# Fitting a nanobody to the helices of a VapC toxin

How do you grip a surface that mixes oily side chains with charged and polar ones? Covering hydrocarbon is usually favorable, but a polar group stripped of its water needs a new partner. That is the problem at this mostly helical site on a bacterial VapC family toxin, from a type II toxin-antitoxin system.

The target: MFLLDTNICIFLIKKKNQILIDKINKNYNKGIFISTLTLAELEFGIQNSEQKEKNRISLIEFLTIFDVLPFEERDTQAFGIIKADLRKSGNLISSIDALLAAQAISRNLIFITNNTKEFKRVKNLIFEDWSQ

The starting nanobody: QLQLVESGGGLVQAGGSMRLSCAASGFTSISLMGWHRQAPGKQRELVAKIFEDGTNDDDSVKGRFTISRDNTKNTVYLQMNSLKVEDTAVYYCAAFQIYGSSLGAYWGQGTQVTVSS

Backbone model:
């Protein structure tokens, strides 16, 4: 089962990567999740958009395909571990990215991202780049 | 050529049951079908979805609604039990062909469900 990062979700909504769409086609019935953290970012994007209604419908369609996975108390310990490890190594990543990685680790999910250089620094994170 | 036709809506008393149907025509395959609803003044929301392999949400609307699908007829059903006034909405069928270059949905015209107290 898989967890999509926010940039991957934006590419899928905008239909900007055929390789990514093909990977979704091969895996859509194996459980593909979107974090509530990503949903919050996408909701901000709608409110900040000049095409709110169009983007609302696009999000509704997108969320039908994929399941939403709430970030919960059980994910918080993994976040603490990741954040402390990265601070010690001087390889900080954004708090949202660290929270997403924590959720993927805590839930035993494969993290789907195109930002492999940043996420390879996260210990115990299993990730794949479906955009290439 | 691609068309979704909802049926089975109407007026029902609270506590009653209703079954919606949505027949899809012109599709060669449909990866995912679902029901959404939109109450007056609210956003359209997902009610239930079902994949081609039968995988679905078993806990739709706190277990009151059950989705099923007949792949040989490309038809999806929504069984609605223990209906409440707050279930009053236009119910829309959606079909997704995830194959190819689009992740967008095809939508039906909607069918009104009205639950009276």

All structures and binding changes here come from a model's assessment of each interface, not from measurement. Numbering runs sequentially along each chain, without an antibody scheme. Each trial modifies the best design so far, called the baseline.

## Trial 1: Ala105→Phe

Does Ala105→Phe compromise binding?

Prediction: It doesn't; it strengthens it. In the binder's CDR3 loop, alanine reaches only the target's Glu61, while phenylalanine also covers Thr64 and Ile65. The ring plausibly shields more of this helix from water. Nearby contacts shift, with binder Phe96 trading target Glu61 for Tyr28. Phe105 joins the baseline.

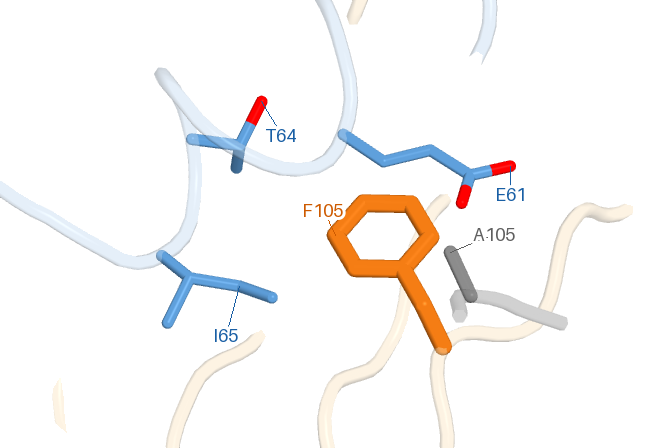
Ala105→Phe, with the old side chain gray, the new one orange, and target Glu61, Thr64 and Ile65 blue. Only one of the repeated predictions is pictured each time, with dashes for its possible hydrogen bonds; some don't hold up in repeat predictions, and the text doesn't count them.

## Trial 2: Leu32→Met

Does Leu32→Met improve binding, or is it a liability?

Prediction: It's a liability. Leucine in CDR1 only grazes target Tyr28 and Thr64, whereas methionine settles against Thr64. Closer contact doesn't explain the loss, though restraining a more flexible chain may carry a cost. Leucine stays.

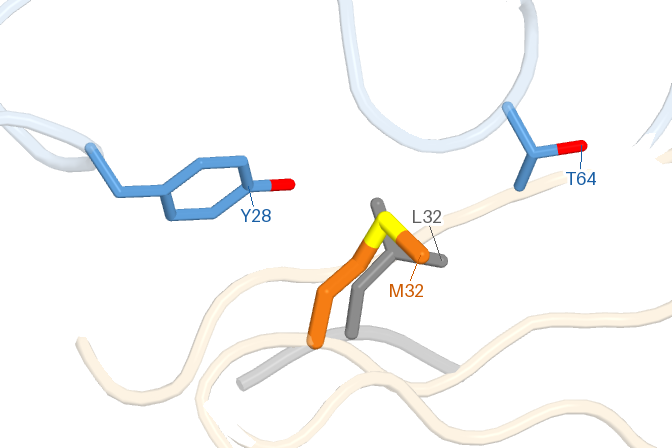
Leu32→Met beside target Tyr28 and Thr64.

## Trial 3: Ser102→Gln

True or false: the Ser102→Gln variant binds less tightly than the baseline?

Prediction: True, it binds less tightly. This CDR3 serine brushes target Ile21 and Asn25, while glutamine finds no lasting partner. The longer polar chain may fit the loop less well, and serine remains.

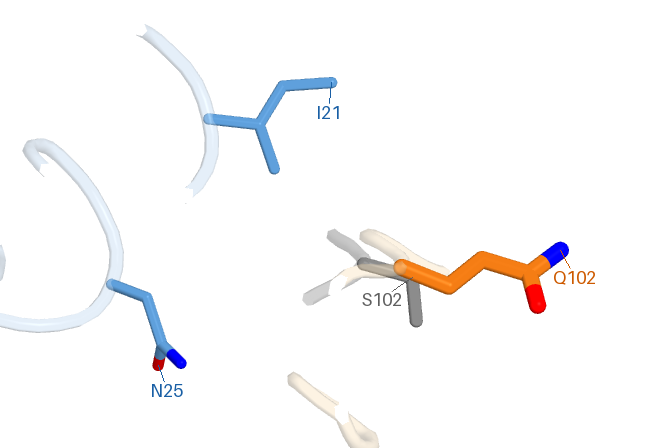
Ser102→Gln near target Ile21 and Asn25.

## Trial 4: Phe96→Gln + Gly100→Leu + Phe105→Ser

Does Phe96→Gln + Gly100→Leu + Phe105→Ser gain or lose affinity?

Prediction: It loses a great deal. In the baseline, Phe96 rests on target Tyr28 and Ile65, Gly100 makes a backbone hydrogen bond to target Asn25, and Phe105 covers the helix. The variant has no reliable modelled placement. Replacing both rings with polar groups is a likely cause, but no substitution can be singled out. None is kept.

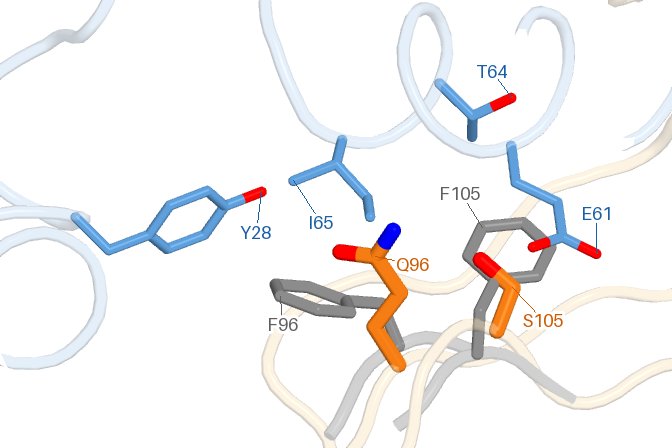
Phe96→Gln + Phe105→Ser laid onto the baseline's pose, with target Tyr28, Glu61, Thr64 and Ile65.

## Trial 5: Leu32→Thr + Phe96→Val + Phe105→Gly

Does Leu32→Thr + Phe96→Val + Phe105→Gly compromise binding?

Prediction: Yes, severely. Each substitution shrinks a side chain facing the target patch around Tyr28, Thr64 and Ile65, and the resulting complex is too uncertain to read. Together they probably remove too much nonpolar surface. The baseline stands.

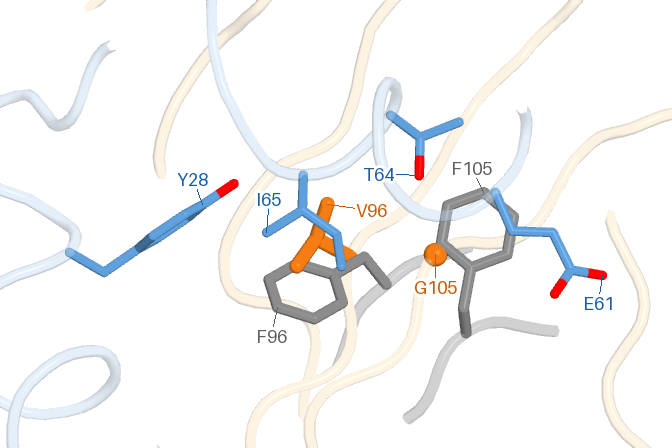
Phe96→Val + Phe105→Gly with target Tyr28, Glu61, Thr64 and Ile65.

## Trial 6: Ser31→Asn

Is Ser31→Asn an improvement or a liability?

Prediction: Neither; it's about neutral. Serine in CDR1 skims target Tyr28, while asparagine lies against it and forms a hydrogen bond. That bond may only repay the cost of taking the amide away from water. Serine stays.

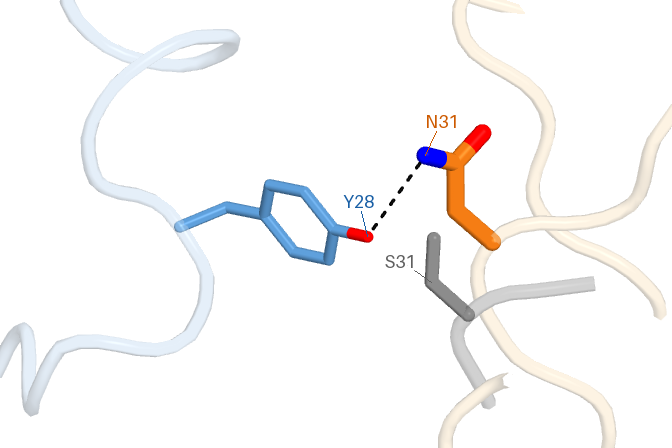
Ser31→Asn beside target Tyr28.

## Trial 7: Phe105→Lys

True or false: Phe105→Lys loosens the binder's hold?

Prediction: True, by a wide margin. Lysine might seem a natural partner for target Glu61, yet no convincing bound arrangement emerges. A thin, charged chain presumably cannot replace a broad ring over Thr64 and Ile65. Phenylalanine remains.

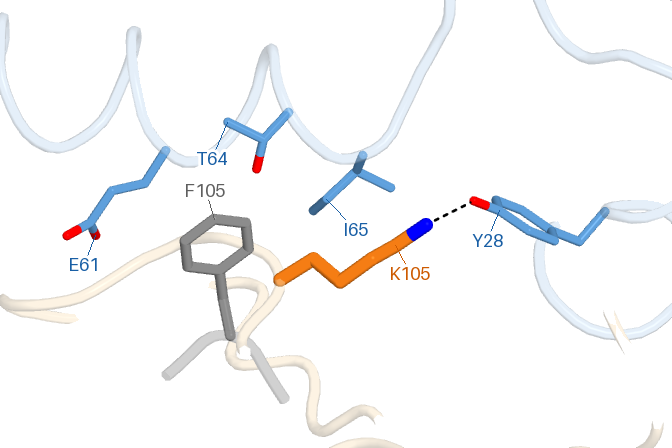
Phe105→Lys with target Tyr28, Glu61, Thr64 and Ile65.

## Trial 8: Phe51→Tyr

Does the Phe51→Tyr variant gain or lose affinity?

Prediction: It gains affinity. The CDR2 ring still leans on target Tyr28, and its new hydroxyl hydrogen-bonds to Asp67 on a target strand. Hydroxyls pair readily with carboxylates, although seeing this bond doesn't establish it as the cause. Tyr51 is carried forward alongside Phe105.

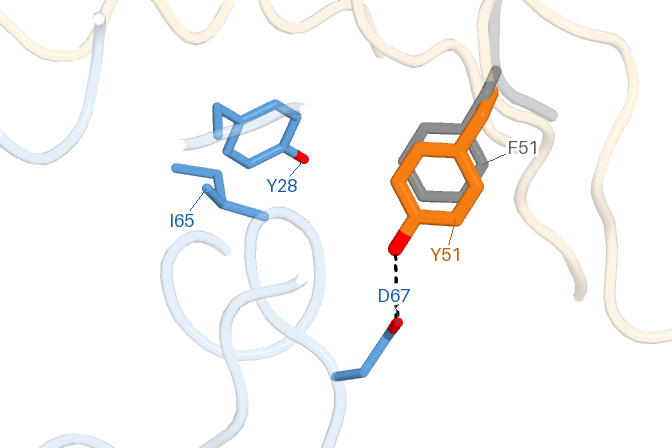
Phe51→Tyr with target Tyr28, Ile65 and Asp67.

## Trial 9: Leu32→Tyr + Phe96→Val + Phe105→Val

Is binding compromised by Leu32→Tyr + Phe96→Val + Phe105→Val?

Prediction: Yes, badly. The rings that flank target Ile65 become valines, and the binder can no longer be placed with confidence. Valine is also hydrophobic, so reach and shape may matter, but the bulkier residue at binder position 32 could share the blame. The baseline is unchanged.

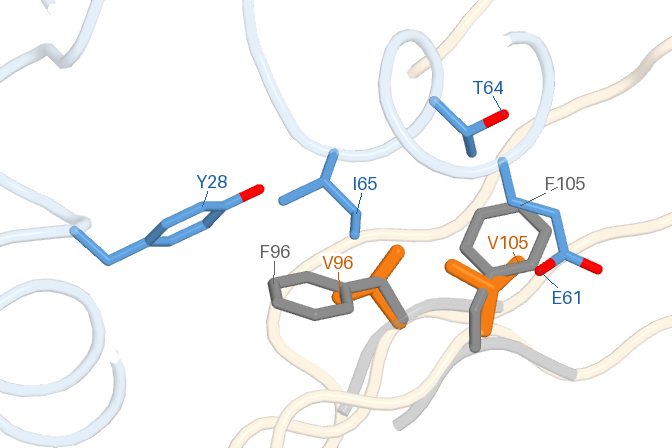
Phe96→Val + Phe105→Val with target Tyr28, Glu61, Thr64 and Ile65.

## Trial 10: Phe105→Arg

Does Phe105→Arg help binding, or is it a liability?

Prediction: It's a major liability. Phenylalanine's fit over target Glu61, Thr64 and Ile65 gives way to an ill-defined complex. Arginine has a flat tip, but like lysine it is charged and probably costly to bury here. Phe105 stays.

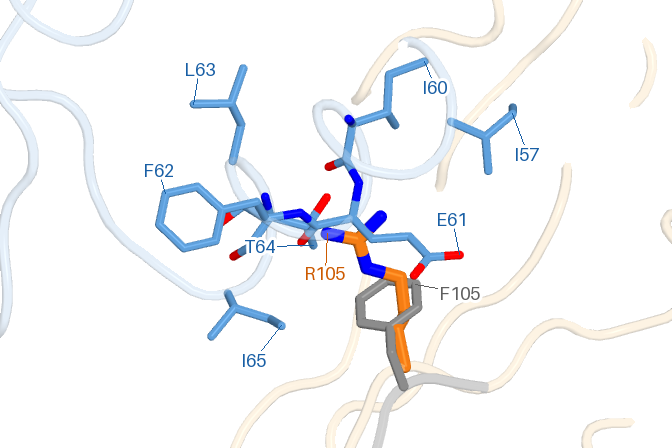
Phe105→Arg laid onto the baseline's pose, with target residues including Ile60, Glu61, Thr64 and Ile65.

## Trial 11: Tyr51→Val

True or false: the Tyr51→Val variant binds less tightly than the baseline?

Prediction: False; binding is roughly equal. Valine gives up both the packing against target Tyr28 and the hydrogen bond to Asp67. The contacts don't explain this tolerance, which cautions against crediting that bond for tyrosine's earlier gain. Tyr51 is retained.

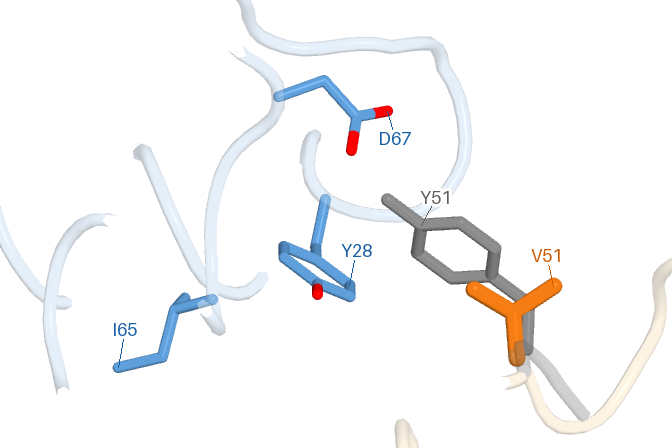
Tyr51→Val with target Tyr28, Ile65 and Asp67.

## Trial 12: Phe105→Tyr

Does the Phe105→Tyr variant gain or lose affinity?

Prediction: Neither; affinity is about the same. Tyrosine covers target Glu61, Thr64 and Ile65 as phenylalanine does, suggesting that the ring is what counts. Binder Leu32 and Leu46 gain contact with Thr64, while binder His36 loses its hydrogen bond to it. The baseline keeps phenylalanine.

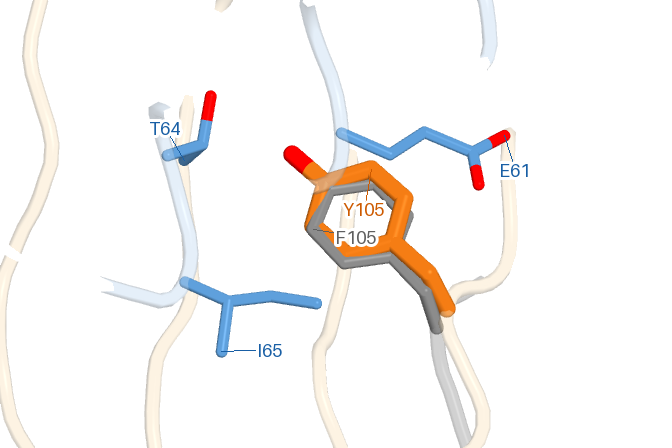
Phe105→Tyr with target Glu61, Thr64 and Ile65.

## Trial 13: Ser31→Leu + Thr55→Ser + Ser101→Gly

Does Ser31→Leu + Thr55→Ser + Ser101→Gly compromise binding?

Prediction: No, it strengthens it. Leu31 meets target Tyr28, as serine does in this baseline, but offers more hydrocarbon. Binder position 55 has no persistent contact either way. Ser101 only skirts target Gln18 and Ile21, whereas Gly101 makes a backbone hydrogen bond to Gln18, perhaps helped by glycine's flexibility. The credit can't be divided, and all three enter the baseline.

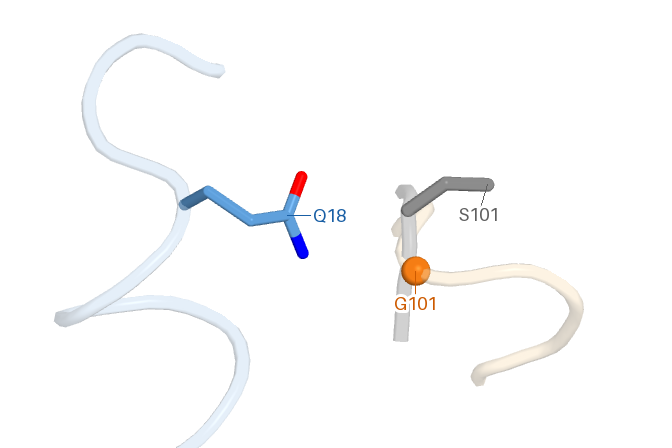
Ser101→Gly beside target Gln18.

## Trial 14: Tyr51→Arg + Ile98→Leu + Gly101→Asp

Does Tyr51→Arg + Ile98→Leu + Gly101→Asp improve binding or hinder it?

Prediction: Neither; it's roughly neutral. Arg51 stays against target Tyr28 and forms a salt bridge with Asp67. Leu98 keeps target Asn25 but trades Ile24 for Ile21. Asp101 lies along target Lys16, Asn17 and Gln18, hydrogen-bonding backbone to backbone with Asn17. The cost of dehydrating new charges may offset these contacts. None of the substitutions is adopted.

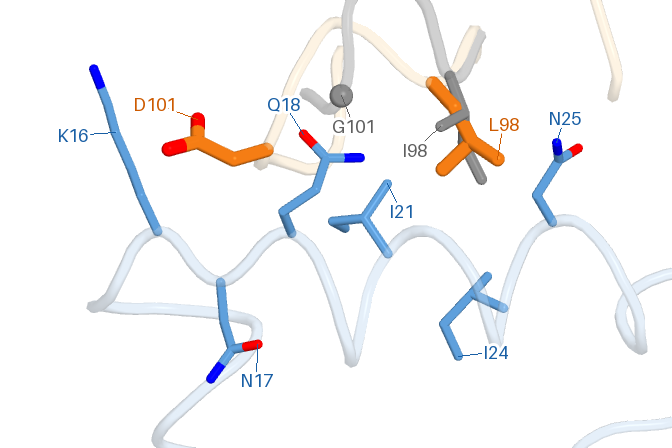
Ile98→Leu + Gly101→Asp, with the old binder laid onto the new pose beside target Lys16, Asn17, Gln18, Ile21, Ile24 and Asn25.

## Trial 15: Leu103→Asn

True or false: the Leu103→Asn variant binds less tightly than the baseline?

Prediction: True, far less tightly. Leucine in CDR3 nestles against target Ile21 and makes a backbone hydrogen bond to Lys15, while asparagine merely brushes Asn25. Farther away, binder Lys49 and Tyr51 also lose contacts. Asparagine is similar in size but polar, so leucine probably acts as a hydrophobic anchor. It stays.

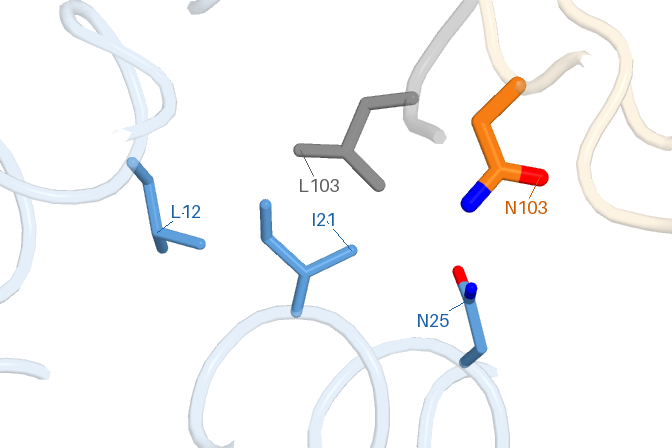
Leu103→Asn with target Leu12, Ile21 and Asn25.

## What this target wants

The best design comes from trial 13 and carries Ser31→Leu + Phe51→Tyr + Thr55→Ser + Ser101→Gly + Ala105→Phe. It is predicted to bind far better than the starting nanobody, with a confidently modelled interface.

Its sequence: QLQLVESGGGLVQAGGSMRLSCAASGFTSILLMGWHRQAPGKQRELVAKIYEDGSNDDDSVKGRFTISRDNTKNTVYLQMNSLKVEDTAVYYCAAFQIYGGSLGFYWGQGTQVTVSS

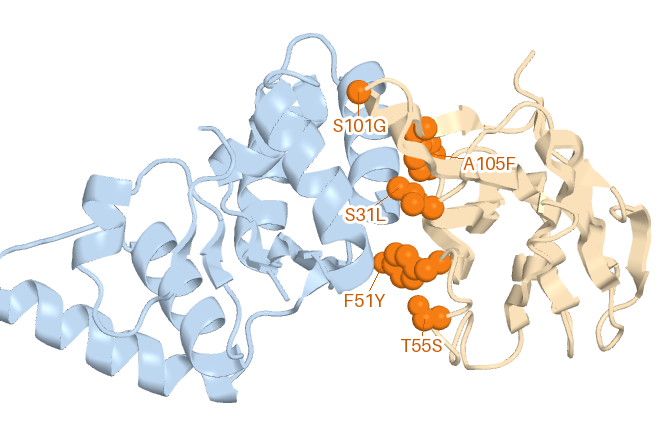
The final complex, with the target pale blue, the binder pale orange and the changed side chains as orange spheres.

The predictions favor a hydrophobic CDR3: an aromatic ring at binder position 105 over target Glu61, Thr64 and Ile65, and leucine at 103 against target Ile21. Binder Phe96 also looks worth keeping, though it is never changed alone.

Polar contacts, untested by substitution, surround this core. Binder His36 and Trp107 hydrogen-bond to target Thr64 and Glu61 respectively, and binder Lys49 forms a salt bridge with target Asp67. Binder position 51 is more permissive, though tyrosine is preferred to phenylalanine, while Leu31, Ser55 and Gly101 are supported only as a set.

The predictions argue against positive charge at 105, a polar amide at 103, and removing the rings at 96 and 105 together. Met32 and Gln102 are lesser setbacks. An extra hydrogen bond or salt bridge is not, by itself, a reason to expect tighter binding.